Interviewer: What is the target?

Designer: The putative toxin of a bacterial toxin-antitoxin system, possibly a single domain of it. A nanobody is modelled against a site spanning helices, strands and loops.

Interviewer: Here is the target: MERIDIIGFLRNEKEDLKKKFGVISIGLFGSFAKGNQQHESDIDLLVELSEPSFDSLAGLQLHLEKKLGKSVDLVRKRKGLSDRFLKRIERDIQYA

And the starting nanobody: QWQLVESGGGLVQAGGSLRLSCTASGFTVSRALMGWYRQTAGNEREWVAWIERLGFTDYADSVKGRFTISRDNAKNTVYLQMNSLKPEDTAVYYCAALARLPGEPGKKVYWGQGTPVTVSS

Co-folded model of the target and the binder:
């Protein structure tokens, strides 16, 4: 599974993710976005949610893991993320 | 071979404080989304607070400014410090975790048994 497969899936699912979990934006970063992922690498996603809650974040993560068949780590886009973190992922992040 | 064990509940007067603990085994709290819920009789569980993997915290409006979630990675424990308690805070408090157990293919939501808190006026 490569970057283009993940992004294609997310784009196809975008309306469903918005309706079910309130996803405003979703971007791929980390090893899969860079193309240097290993077999056990997690899929790293930056998500913005309209009404974040434990249920919506956990539900989204479980939904994506089921559909993609790989472990997913969500980082929520929010006030308080460091400028260093945001600048680091900005170089590689690809939004669906 | 996992556990979430809540403790620290009890009876306290309004205006008082309690600290709830949730100790995990079988997974690492610093790699999980950890949260607290509460439930009053006849109602659905209500989200109270969470701490994300990167350490960011969020709170329900009803507890913001009074409750603090924190974690101690060395003890594999999450805390809920509850200050300025009100009778409406009376509930059974539950720890929840979104985590992957070692050797498991994916993440699941895990719940503790609950710890009752009673705030008397």
């Amino acid at each position: 599974m490569e970057r283009i497969d993940i992004i294609g899936f997310l784009r196809n699912e975008k309306e469903d993710l918005k309706k079910k979990f309130g996803v405003i934006s979703i971007g791929l970063f980390g090893s899969f976005a860079k193309g240097n992922q290993q077999h056990e690498s997690d899929i790293d996603l930056l998500v913005e949610l309209s009404e974040p809650s434990f249920d919506s974040l956990a539900g989204l993560q479980l939904h994506l893991e089921k559909k993609l068949g790989k472990s997913v780590d969500l980082v929520r886009k929010r006030k308080g993320l460091s400028d260093r973190f945001l600048k680091r992922i900005e170089r590689d992040i690809q939004y669906a | 071979q996992w556990q979430l064990v809540e403790s620290g509940g009890g009876l306290v007067q309004a205006g008082g404080s309690l600290r709830l603990s949730c100790t995990a085994s079988g997974f690492t709290v610093s790699r999980a989304l950890m949260g607290w819920y509460r439930q009053t009789a006849g109602n659905e569980r209500e989200w109270v607070a969470w701490i994300e993997r990167l350490g960011f915290t969020d709170y329900a409006d009803s507890v913001k400014g009074r409750f603090t979630i924190s974690r101690d990675n060395a003890k594999n424990t999450v805390y809920l410090q509850m200050n300025s308690l009100k009778p409406e805070d009376t509930a059974v408090y539950y720890c929840a975790a979104l985590a992957r157990l070692p050797g498991e293919p994916g993440k699941k939501v895990y719940w503790g048994q609950g710890t009752p808190v009673t705030v008397s006026s």

How do they meet?

Designer: Numbering each chain sequentially, binder L33, Y37, W50 and A96 surround the target's helical F54. CDR2 meets target R76 and R78, while CDR3 lies along the helix bearing L62 and E65. All structures and binding effects here are computed, not measured.

Interviewer: What is the expected effect of the binder mutations M34L/R53N/K107I/K108I?

Designer: They are expected to diminish binding. Binder K107 had salt bridges to target E65 and D73, which isoleucine cannot make. That may contribute, but with four mutations and no reliable pose, the cause is unclear.

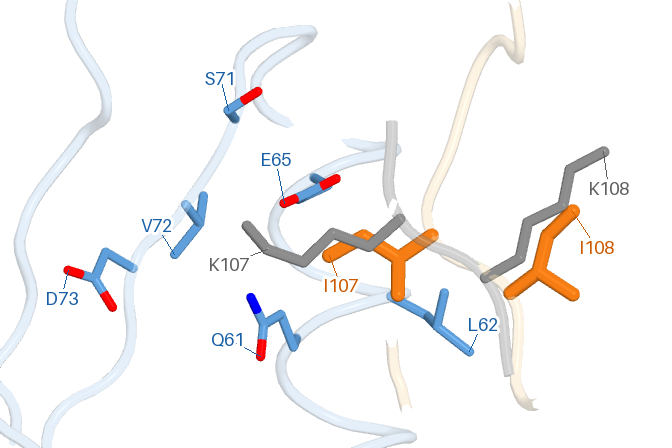
K107I/K108I near target L62, E65 and D73, with old side chains gray, new ones orange and target residues blue. In every panel, a dashed line is a polar contact in that particular model; the text counts only contacts that most of the models share.

Interviewer: Is complex formation favoured or disfavoured by F56D/G106Y?

Designer: Neither, in the prediction. Binder position 56 gives up packing on target G80 and L81 for salt bridges to R76 and R78, while binder Y106 reaches target G69. Binder E52 and D58 each lose a salt bridge, so the exchanges may cancel.

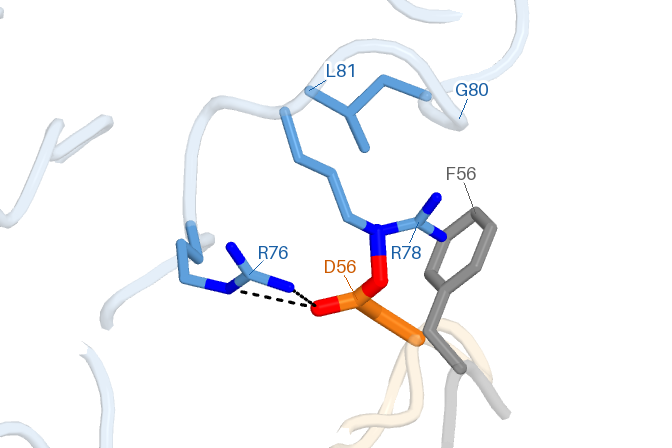
F56D beside target R76, R78, G80 and L81.

Interviewer: How would you sort L33F/E52D/D58Y/L98N: stronger, weaker or unchanged?

Designer: A weaker predicted binder, with no dependable pose. The two leucines covered the target helix from F54 to L62, and the acids paired with target R76 and R78. Both packing and charge pairing may suffer.

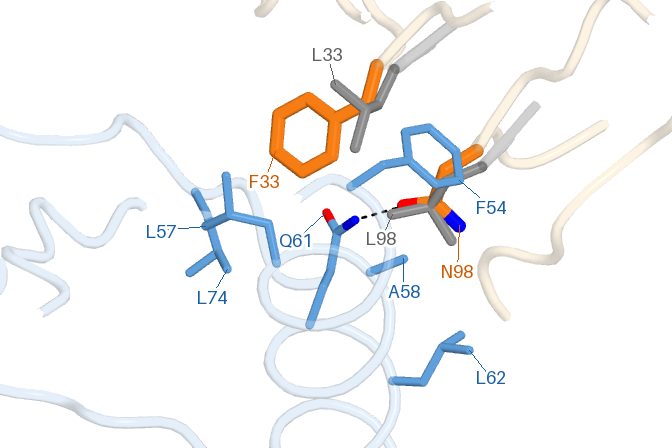
L98N/L33F by target F54, L57, A58 and L62.

Interviewer: True or false: R31E/K107R changes binding very little.

Designer: True, as modelled. Binder position 31 has no lasting contact either way. R107 stays positive and keeps the salt bridge to target E65, while binder R53 takes over the one to target D73.

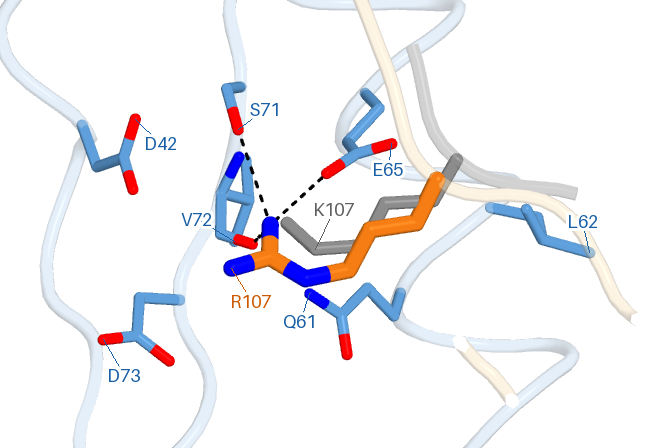
K107R with target Q61, E65, S71 and D73.

Interviewer: Any penalty or bonus from E52D/K107T?

Designer: Neither is predicted. The shorter D52 loses its salt bridges to target R76 and R78. T107 also loses its ionic pairs, but packs against target L62 and hydrogen-bonds to E65, and binder R53 pairs with target D73. The original bridges seem replaceable here.

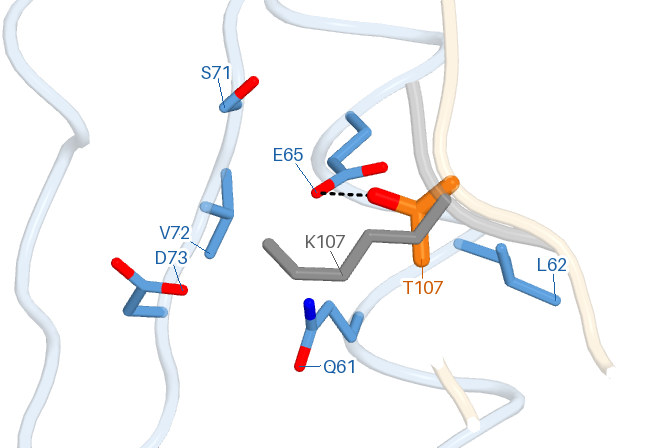
K107T near target L62, E65 and D73.

Interviewer: What should G35M/F56L/L98I/V109T do to binding?

Designer: It is expected to diminish it, so the start remains the working design. Binder G35 and V109 sat at the edge of target F54, with L98 further along that helix. Added bulk or altered branching might spoil the fit, though no trustworthy pose shows this.

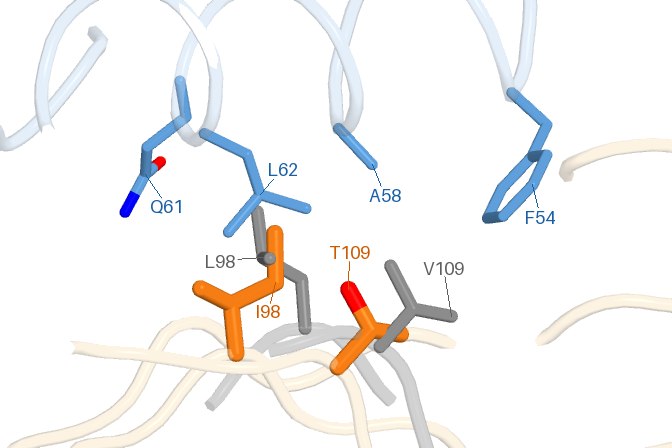
L98I/V109T beside target F54, A58, Q61 and L62.

Interviewer: Does L54R/K108S favour or disfavour the complex?

Designer: It is predicted to favour it strongly, and this becomes the working design. In CDR2, binder L54 rested on target V75. Arginine instead bridges to the target's strand residues D44 and D73 and packs against F29 and F85. A long chain with a positive tip suits acids flanked by aromatic rings. Binder position 108 only grazes target L62 before and after, so R54 is the likelier contributor, though it is not isolated.

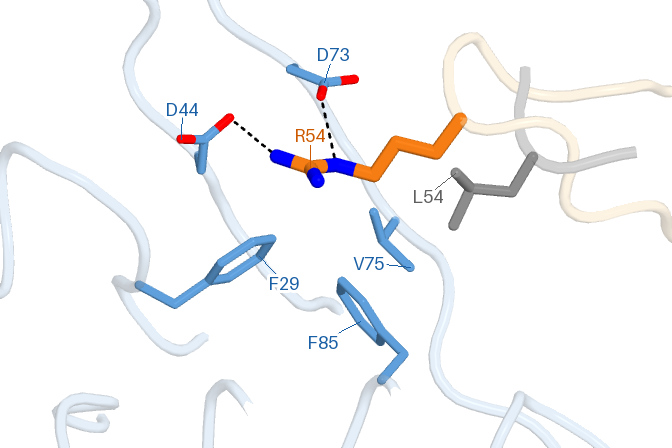
L54R among target F29, D44, D73, V75 and F85.

Interviewer: Stronger, weaker or unchanged with R100I/P102R?

Designer: Much weaker, by prediction. Neither CDR3 residue has a persistent target contact in the working design, and the variant cannot be placed reliably, so contacts do not explain it.

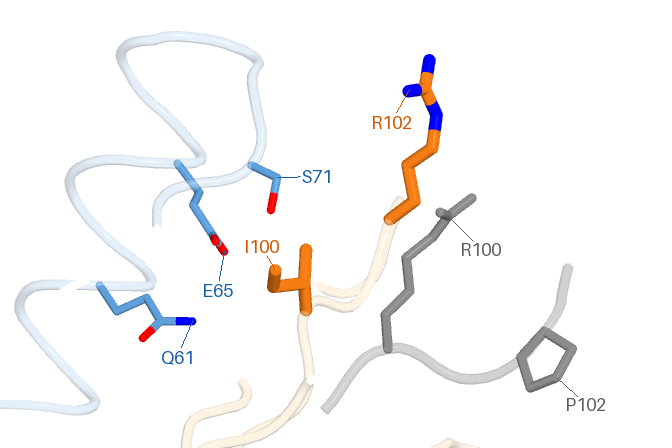
R100I/P102R with target Q61, E65 and S71.

Interviewer: True or false: G35F/E52D/D58E/L98Y makes little difference.

Designer: False; predicted binding deteriorates sharply. Binder G35 lay beside target F54, and L98 against A58, Q61 and L62, so aromatic rings might crowd that helix. The acids facing target R76 and R78 also change length. Without a settled pose, these remain possibilities.

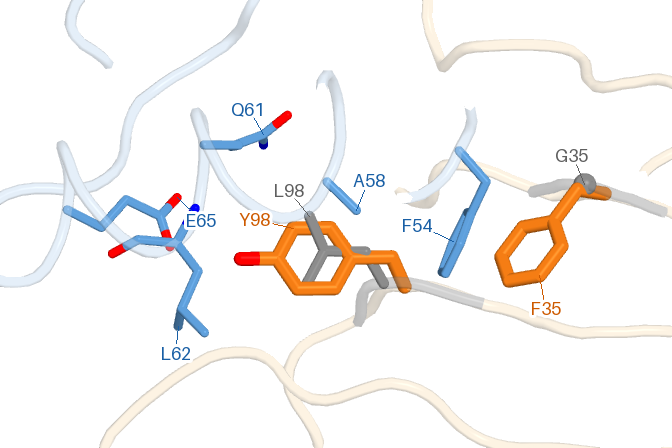
L98Y/G35F by target F54, A58, Q61 and L62.

Interviewer: Does T57V/D58I/A97G/V109A bring a penalty or a bonus?

Designer: A large predicted penalty, and no credible pose. Isoleucine cannot keep binder D58's salt bridge to target R76, and positions 97 and 109 shrink beside target F54. Binder T57 bonded to target R78 through its backbone, which valine could in principle still do.

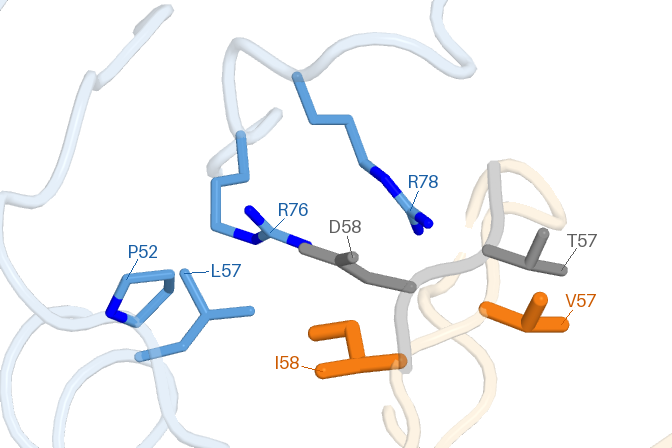
D58I/T57V near target P52, R76 and R78.

Interviewer: What do you expect from M34I/F56W/D58Q/K107Y?

Designer: Greatly diminished binding is expected. Binder F56 fitted against target V75, L81, S82 and F85, where tryptophan may be too large. The charges pairing with target R76 and E65 also disappear. The variant's placement is uncertain, so blame cannot be divided.

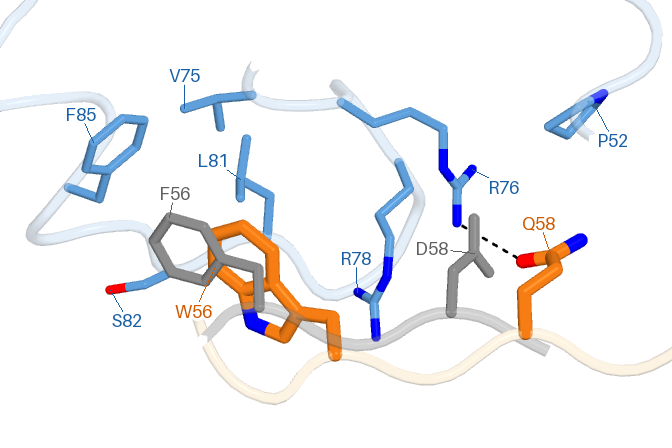
F56W/D58Q among target V75, R76, L81 and F85.

Interviewer: Is the complex favoured or disfavoured by R100I/L101P/G106T/V109I?

Designer: Favoured in the prediction, and all four mutations join the working design. Binder V109 only brushed the target helix, whereas the larger isoleucine packs onto F54 and A58. Binder K107 gains packing on target L62 but loses its hydrogen bond to S71. The other mutated positions make no steady contact. Better hydrophobic filling is plausible, as is proline stiffening CDR3.

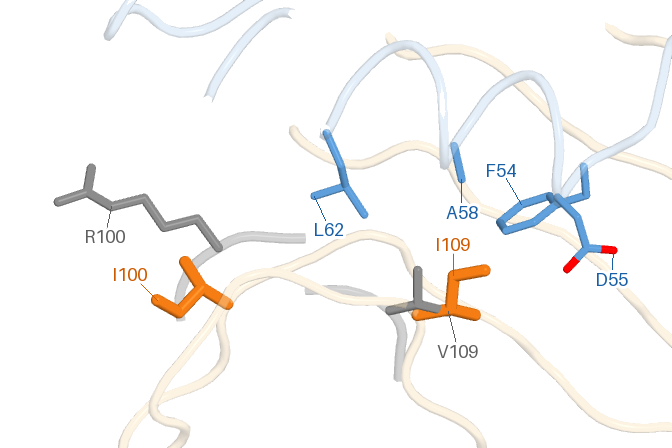
V109I/R100I with target F54, A58 and L62.

Interviewer: Where does R54L/I109V belong: stronger, weaker or unchanged?

Designer: It is a much weaker binder, as computed. Leucine touches target F29 and V75 but loses F85 and the salt bridges to D44 and D73, while valine loses target A58. Binder R53 picks up target D73, apparently without compensating.

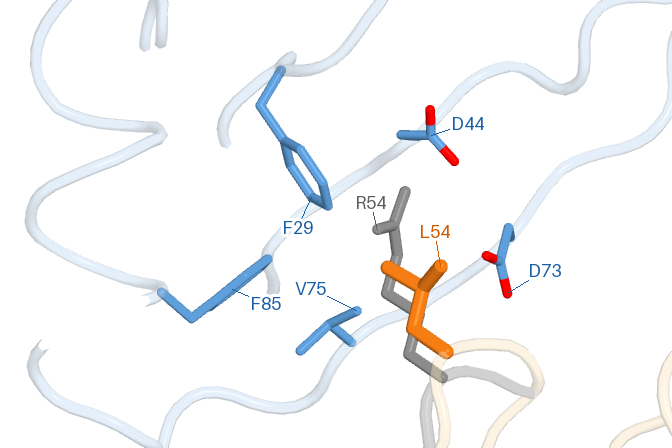
R54L near target F29, D44, D73 and V75.

Interviewer: True or false: E52N/R54L/T57I/S108K leaves binding much the same.

Designer: False; modelled binding deteriorates. Binder R54's salt bridges go, as does E52's to target R78, and binder W50 loses target P52 and S53. I57 keeps its backbone bond, and N52 finds the backbone of target L74. Lost charge pairing is a plausible cause.

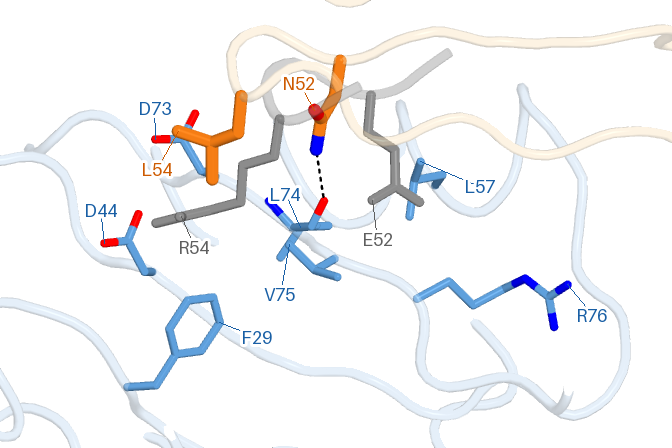
R54L/E52N by target D44, D73, L74 and R76.

Interviewer: Any penalty or bonus from W50M/E52Y/T57D/D58W?

Designer: A large computed penalty. Binder W50 spanned target P52, S53, F54, L57 and R76, but methionine keeps only F54. The new Y52 and W58 cover much of that surface, and D57 pairs with target R78. However, the original acids' salt bridges vanish and binder R54 leaves target F85. Relocating aromatic rings seems not to reproduce the fit.

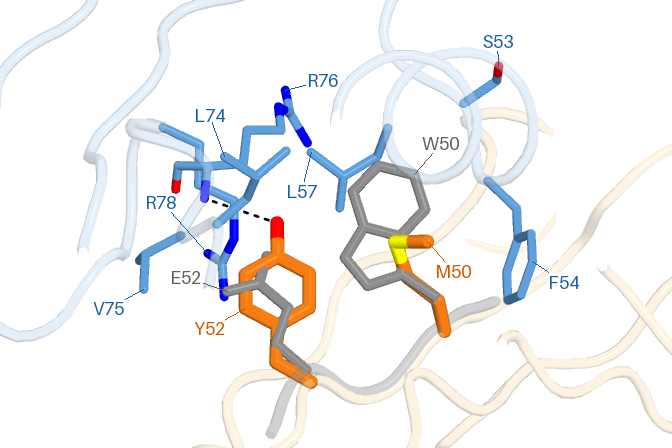
E52Y/W50M beside target F54, L57, V75 and R76.

Interviewer: What is the expected effect of R54L/P101L?

Designer: It is expected to diminish binding greatly. Binder position 101 has no stable contact in either form, while L54 retains target F29 but loses D44, D73 and F85. That points to the arginine, although an effect of proline on loop shape cannot be excluded.

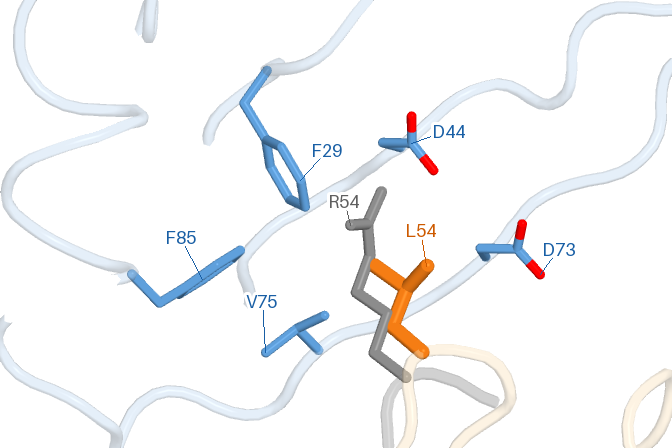
R54L with target F29, D44, D73 and F85.

Interviewer: Which design comes out best overall?

Designer: The one carrying L54R/R100I/L101P/G106T/K108S/V109I. It is predicted to bind far better than the start, with a confidently modelled interface.

Its sequence: QWQLVESGGGLVQAGGSLRLSCTASGFTVSRALMGWYRQTAGNEREWVAWIERRGFTDYADSVKGRFTISRDNAKNTVYLQMNSLKPEDTAVYYCAALAIPPGEPTKSIYWGQGTPVTVSS

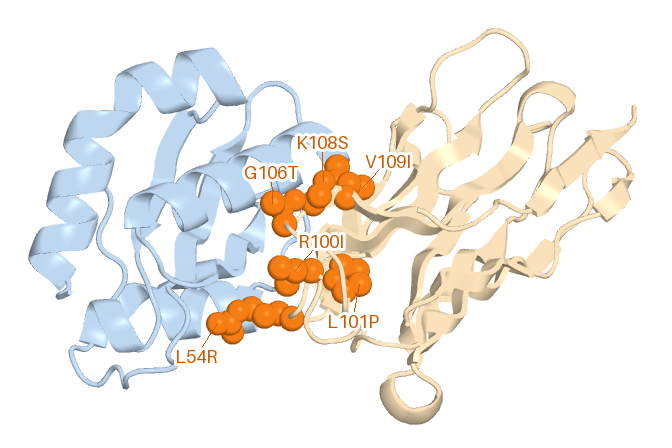
The whole final complex, with the target pale blue, the binder pale orange and side chains that differ from the start as orange spheres.

Interviewer: What does this target want from a binder?

Designer: Most clearly, the predictions favour arginine at binder position 54, reaching target D44 and D73 beside F29 and F85. Every variant returning it to leucine fares worse, though always alongside other mutations.

They also favour close hydrophobic packing on the target helix from F54 to L62, supplied by binder L33, Y37, W47, W50, A96, L98 and I109. Binder acids at 52 and 58 face target R76 and R78, F56 covers target V75, L81 and F85, and K107 pairs with target E65. Positions 52, 56 and 107 tolerate some substitutions, at least in the starting design.

The predictions argue against combinations that enlarge binder G35 or replace W50, D58 or L98, although none of those mutations is assessed alone.